# Single replacements in an antibody Fv directed at a Fido domain-containing protein

The target is a Fido domain-containing protein from Actinomycetes.

Target sequence: MIEYLTVEDLLALAEDLRVPKIRDLGLLDSAAHRPQVSLMGQDAYPTLHEKAAVLLESVVRNHPLIDGNKRLSWMATFVFYGLNGHDLDAPEDDAYDLVIAMSTGSRTYQDASVELARWAKPLG

Starting Fv, with heavy (HC) and light (LC) chains each numbered sequentially: VH: QVQLQESGPGLVKPSQTLSLTCSFSGFSISDRYQNFGWIRQPSGKGLEWLAHIEVDDYKEYNPSLKSRLTISKDTSKNQVSLKITSVTAADTAVYFCAHKYDDRTAYAYWGQGTLVTVSS VL: DIQMTQSTSSLSASVGDRVTITCRASQSIDGYLNWYQQKPGKAVKLLIYYTDELQSGVPSRFSGSGSGTDYTLTISSLQQEDFATYFCQQSYSIDRTFGQGTKLEIK

Folding the sequences together gives this model.
Amino acid sequence: MIEYLTVEDLLALAEDLRVPKIRDLGLLDSAAHRPQVSLMGQDAYPTLHEKAAVLLESVVRNHPLIDGNKRLSWMATFVFYGLNGHDLDAPEDDAYDLVIAMSTGSRTYQDASVELARWAKPLG
Amino acid sequence: QVQLQESGPGLVKPSQTLSLTCSFSGFSISDRYQNFGWIRQPSGKGLEWLAHIEVDDYKEYNPSLKSRLTISKDTSKNQVSLKITSVTAADTAVYFCAHKYDDRTAYAYWGQGTLVTVSS
Amino acid sequence: DIQMTQSTSSLSASVGDRVTITCRASQSIDGYLNWYQQKPGKAVKLLIYYTDELQSGVPSRFSGSGSGTDYTLTISSLQQEDFATYFCQQSYSIDRTFGQGTKLEIK
């Protein structure tokens, strides 16, 4: 039902953003897999918006790239919603502020999921 | 519009800690999309990148110097600072602070530089 | 560690000349190459980033080109204010190294 980004998808997005050398491919792969993690046989992040929030958080905090991790985290989130039938209608500055808050830990992924849900609009 | 000014001690004795401050005008260092760095130029030599700090306090250091460097921000004073511990004559240089936008890798605006001499 | 080499340490040229300054990386840097201008007593000025992107406010007589390991800065018609030292910098790898500089002097 839910479609997930692969590490290959994140690499393609990084190329589109003209980001420099990949620092750690394993950290990028880890970020790609976090939304589908299972804890004790249960989906750790059961909603679309929680999955999007932890994808964003992992990319921005894991620092898999030399530079551009914040831009990649937002682009990956935007594309994740697109794969799952949603447009992400956020003002550019508000999106930046959310990414900063996630990178510093001042907002939890649960808080971020609420904000993302407000911006996510079904396509078509 | 964007103006940067380095401030430093001028002269530092070997083994001490060198402290540098960059003051900004024309914008706040907490404004969106702003990243800051330090570069130095030893006498008669080229430029050497030292450190980088982002709005979210993410920090990156030149690997060869990382153990001696600390970059920090003070948003209330609108300042970025660099400390270098255990200085030697090799740390004698003109020190520049610089600014870049987060959508590119090049530093767009630089200060005039401040000379620091480590006298042995 | 990526080494940047500017093989010419100084150039002499006259106003109106076309000038080319070269920079070589020790490995491919995928176009992550910036050019800076330095004059004594003045702040360092960004000219070009990402090989050929002209910084805002920089005259169009400046241009950049290159790929892989080999990059050039070109000044199409040299002006008096262009006498300065020019540095390349790679921003591909974490060390973000600079070339040694090329000083452009009036003939």

All structures are modelled, and every statement about binding is a prediction drawn from them rather than a measurement.

(1) The first mutant, HC E54Q in CDR-H2, is expected to be a far weaker binder than the starting design, which remains the baseline. HC E54 forms a salt bridge with target K70 while lying near the like-charged target D67. Glutamine has a similar shape but no charge, which suggests that attraction to the lysine outweighs any repulsion from the aspartate. The mutant cannot be placed reliably on the target, so its contacts are unknown.

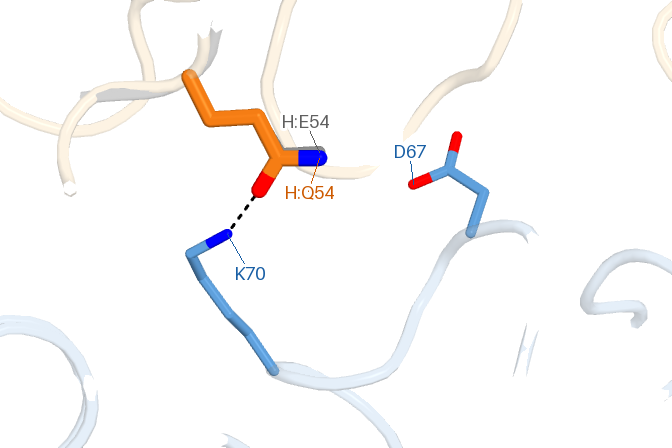
HC E54Q, with the old side chain in gray, the new one in orange, and target D67 and K70 in blue. Dashes in these pictures mark polar contacts in a single prediction; the discussion ignores those that don't recur across predictions.

(2) With HC R104N in CDR-H3, computed binding stays about level. Arginine and asparagine alike only graze target D67, so the positive charge seems to contribute little from this position. The baseline keeps its arginine.

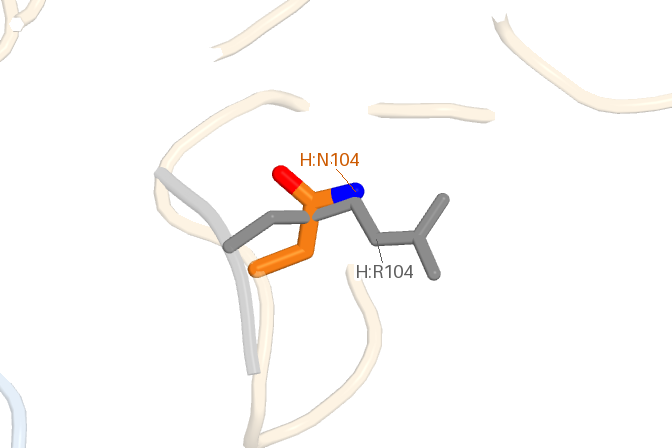
HC R104N, with no target residue near enough to be drawn.

(3) LC S93D in CDR-L3 gives a better predicted binder and becomes the baseline. Serine scarcely reaches target K21, whereas aspartate rests against this loop lysine and forms a salt bridge with it. The gain probably comes from turning a marginal contact into a complementary charge pair.

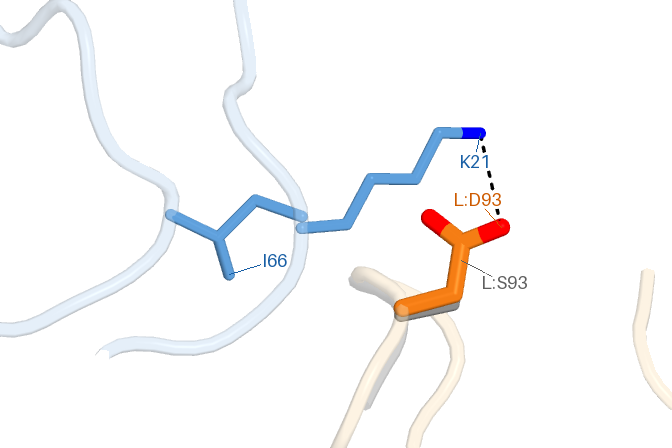
LC S93D beside target K21 and I66.

(4) Computed binding goes down with HC E54P, and the replacement is dropped. Proline only brushes target K70 and cannot keep the salt bridge. Nearby, HC D56 stops packing against that lysine, and HC Y58 loses its hydrogen bond to target R23. HC D102 now pairs with target K70 and HC V55 meets target I100, but these additions apparently do not make up for the disturbance to CDR-H2.

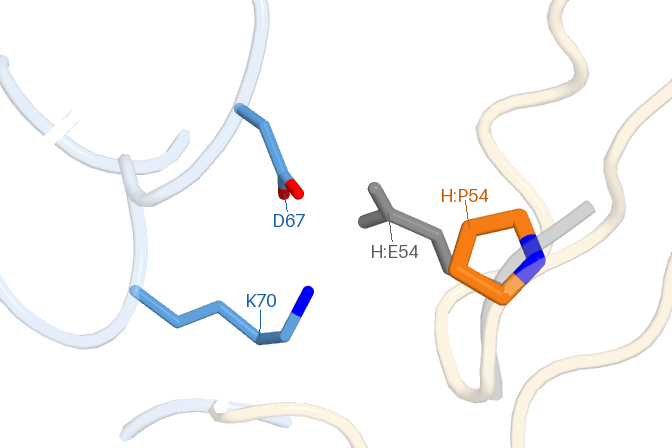
HC E54P with target D67 and K70.

(5) LC Y50Q in CDR-L2 leaves predicted binding essentially unchanged. The tyrosine lies against target R18, which the glutamine hardly contacts. This packing therefore looks dispensable, although removing it brings no advantage and the baseline stands.

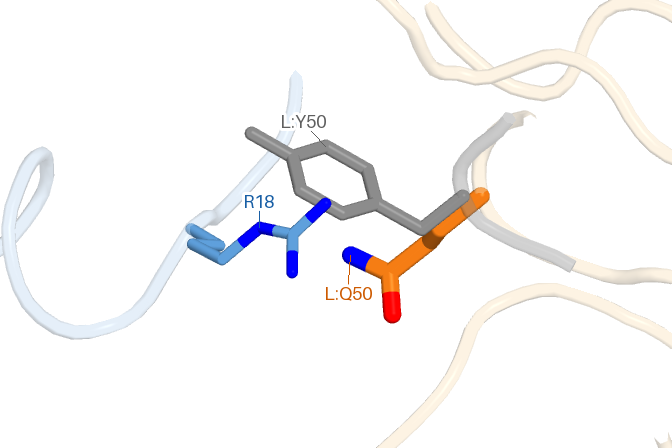
LC Y50Q next to target R18.

(6) The CDR-H2 mutant HC D56S is a poorer predicted binder and is set aside. Aspartate fits against target K70, I100 and S103, with a salt bridge to the lysine and a hydrogen bond to the serine. The smaller, neutral replacement only skims target I100, S103 and T104. HC D102 again picks up target K70, yet this seems a poor substitute for an acid that supplies charge, hydrogen bonding and packing together.

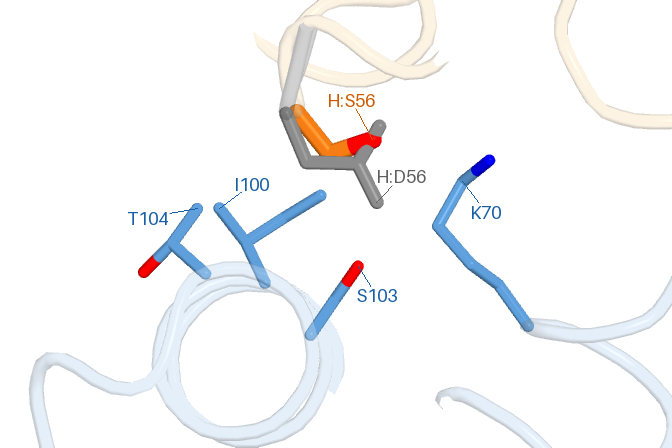
HC D56S among target K70, I100, S103 and T104.

(7) Computed binding goes up with HC K100R in CDR-H3, which joins LC S93D in the baseline. Either side chain forms a salt bridge with target D67, and in the mutant HC T105 also settles against that aspartate. Arginine's broad, planar guanidinium group may engage the carboxylate more favorably, though the contacts cannot separate this effect from the added packing.

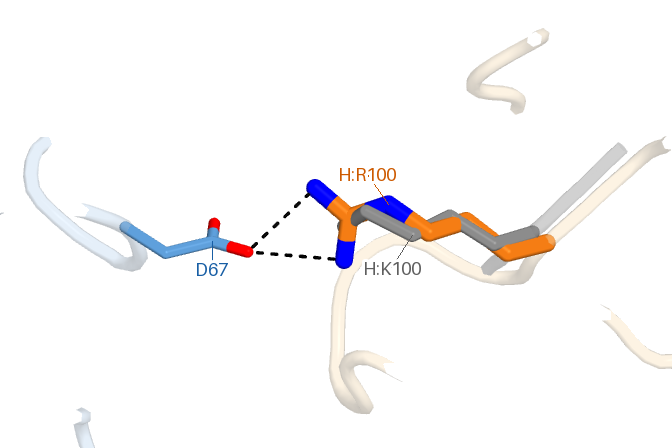
HC K100R and target D67.

(8) HC E54M is a much poorer predicted binder, so the glutamate stays. Methionine makes only glancing contact with target D67 and K70. The salt bridge from this position disappears, and HC D56 also loses its packing and charge pairing with target K70, although HC D102 bridges to it. Since glutamine, proline and methionine all lower predicted binding, the missing negative charge is the likeliest common cause.

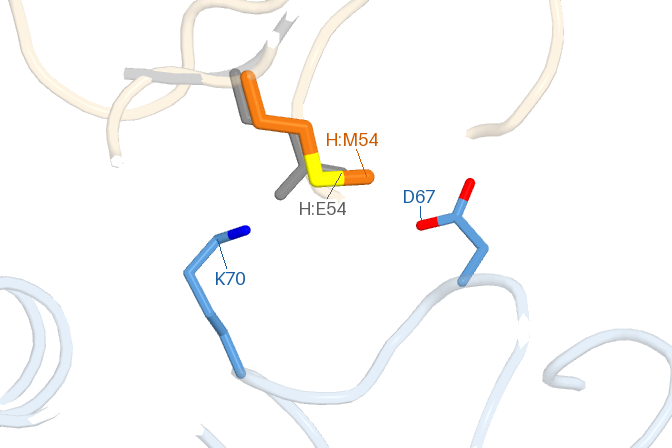
HC E54M near target D67 and K70.

(9) HC Y33E in CDR-H1 is expected to be a weaker binder and is not carried forward. Glutamate preserves the backbone hydrogen bond and packing with target Y96, but loses the tyrosine's hydrogen bond to target D93. HC D103 and T105 also cease to pack against target R71 and D67, respectively. A carboxylate plausibly suits this acidic stretch of helix less well than an aromatic ring bearing a hydrogen bond donor.

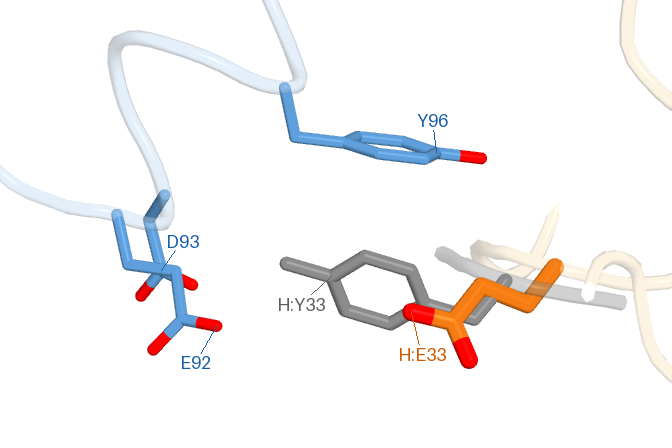
HC Y33E alongside target E92, D93 and Y96.

(10) HC R32G in CDR-H1 is a comparable predicted binder, and the baseline is retained. Arginine packs against target D93 and Y96 and forms salt bridges with target D93 and D97, whereas glycine barely reaches the target's Y96. HC Y33 also loses its hydrogen bonds, and HC T105 its packing on target D67. In exchange, HC Y33 leans on target K70 and HC D102 pairs with target R71, albeit close to the like-charged target D67. This rearrangement may offset the losses, so the result need not mean that the arginine is idle.

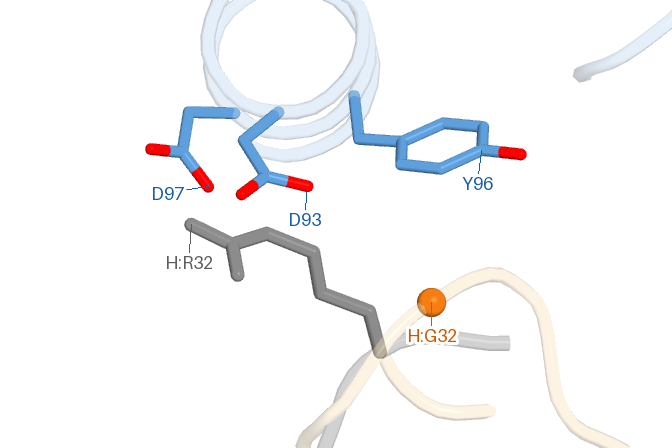
HC R32G with target D93, Y96 and D97.

(11) HC D102E in CDR-H3 is expected to be a stronger binder and enters the baseline. Aspartate sits at the edge of contact with target R71 and Y96, while glutamate packs against that tyrosine and hydrogen bonds to it. The charge is unchanged, so the reach of an extra methylene is the probable benefit. Elsewhere, HC V55 gains packing against target I100, and HC T105 loses its packing against target D67.

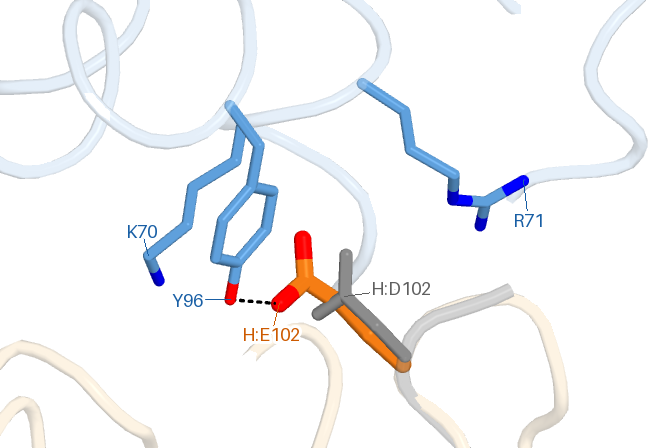
HC D102E amid target K70, R71 and Y96.

(12) Computed binding hardly moves with LC Y32F in CDR-L1, which is not adopted. Phenylalanine covers target R18, V19 and P20 as tyrosine does, but lacks the hydrogen bond to the backbone of target V19. The ring thus appears to matter more than its hydroxyl.

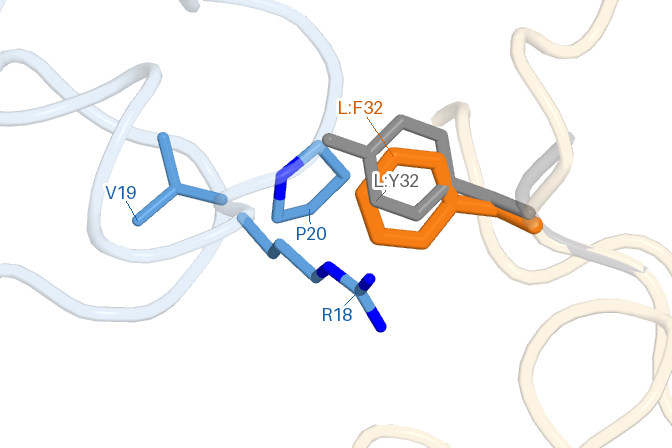
LC Y32F beside target R18, V19 and P20.

(13) With HC Y33P, computed binding goes down sharply, and the baseline keeps its tyrosine. Proline still rests on target Y96, but the hydrogen bond to target D93 and the backbone hydrogen bond to target Y96 are gone. HC R32 no longer packs against target D93, and HC E102 loses its hold on target Y96. Proline lacks an amide hydrogen and restricts the backbone, which may explain why it costs more than glutamate does here.

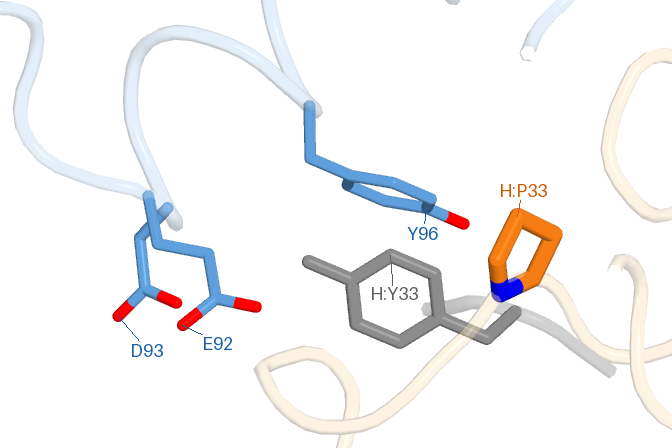
HC Y33P with target E92, D93 and Y96.

(14) HC Y58W in CDR-H2 is expected to bind about as well as the baseline, which stays in place. Tryptophan maintains the packing against target H63 but gives up the hydrogen bond to target R23. Either that bond is worth little or the larger ring compensates for it.

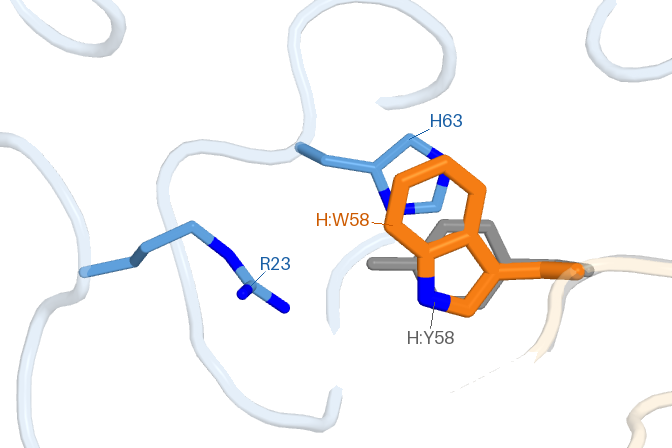
HC Y58W near target R23 and H63.

(15) HC F36W in CDR-H1 yields a better predicted binder and is kept. Neither residue makes a persistent contact with the target, so the contacts do not explain the gain. The larger ring might support the binding loops from within the Fv, but this is conjecture.

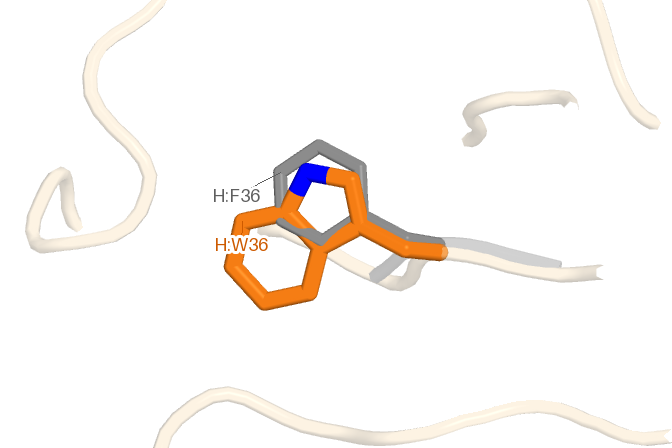
HC F36W, with no target residue close enough to appear.

The best design overall is HC F36W + HC K100R + HC D102E + LC S93D. It is expected to be a far stronger binder than the starting Fv, and its interface is modelled with confidence.

Final sequence: VH: QVQLQESGPGLVKPSQTLSLTCSFSGFSISDRYQNWGWIRQPSGKGLEWLAHIEVDDYKEYNPSLKSRLTISKDTSKNQVSLKITSVTAADTAVYFCAHRYEDRTAYAYWGQGTLVTVSS VL: DIQMTQSTSSLSASVGDRVTITCRASQSIDGYLNWYQQKPGKAVKLLIYYTDELQSGVPSRFSGSGSGTDYTLTISSLQQEDFATYFCQQSYDIDRTFGQGTKLEIK

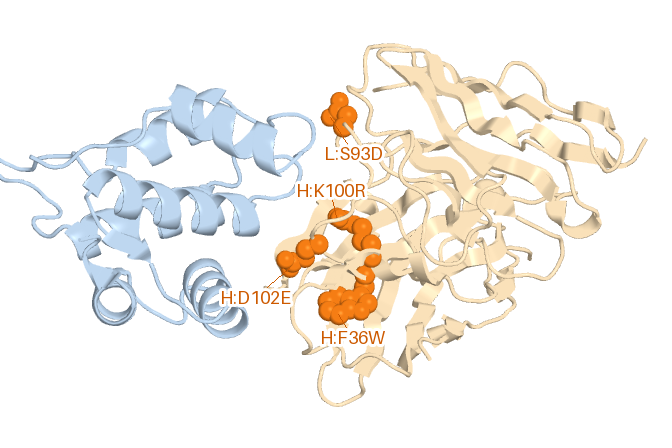
The whole final complex, with the target in pale blue, the Fv in pale orange, and side chains that differ from the start as orange spheres.

For this target, the predictions favor complementary charges in specific places: acids at HC 54 and HC 56 around target K70, arginine at HC 100 opposite target D67, and aspartate at LC 93 against target K21. Target Y96 is best served by tyrosine at HC 33 and the longer acid, glutamate, at HC 102. Tryptophan is preferred at HC 36, away from direct contact. HC E60 and LC E53 pair with target R23 and R18, respectively, although their importance is untested.

The predictions are more permissive at LC 32 and HC 58, where another aromatic ring serves about equally well, and at HC 32, HC 104 and LC 50, which each tolerate the smaller residue tried. They disfavor neutralizing HC 54, reducing HC 56 to serine, and putting glutamate or, especially, proline at HC 33.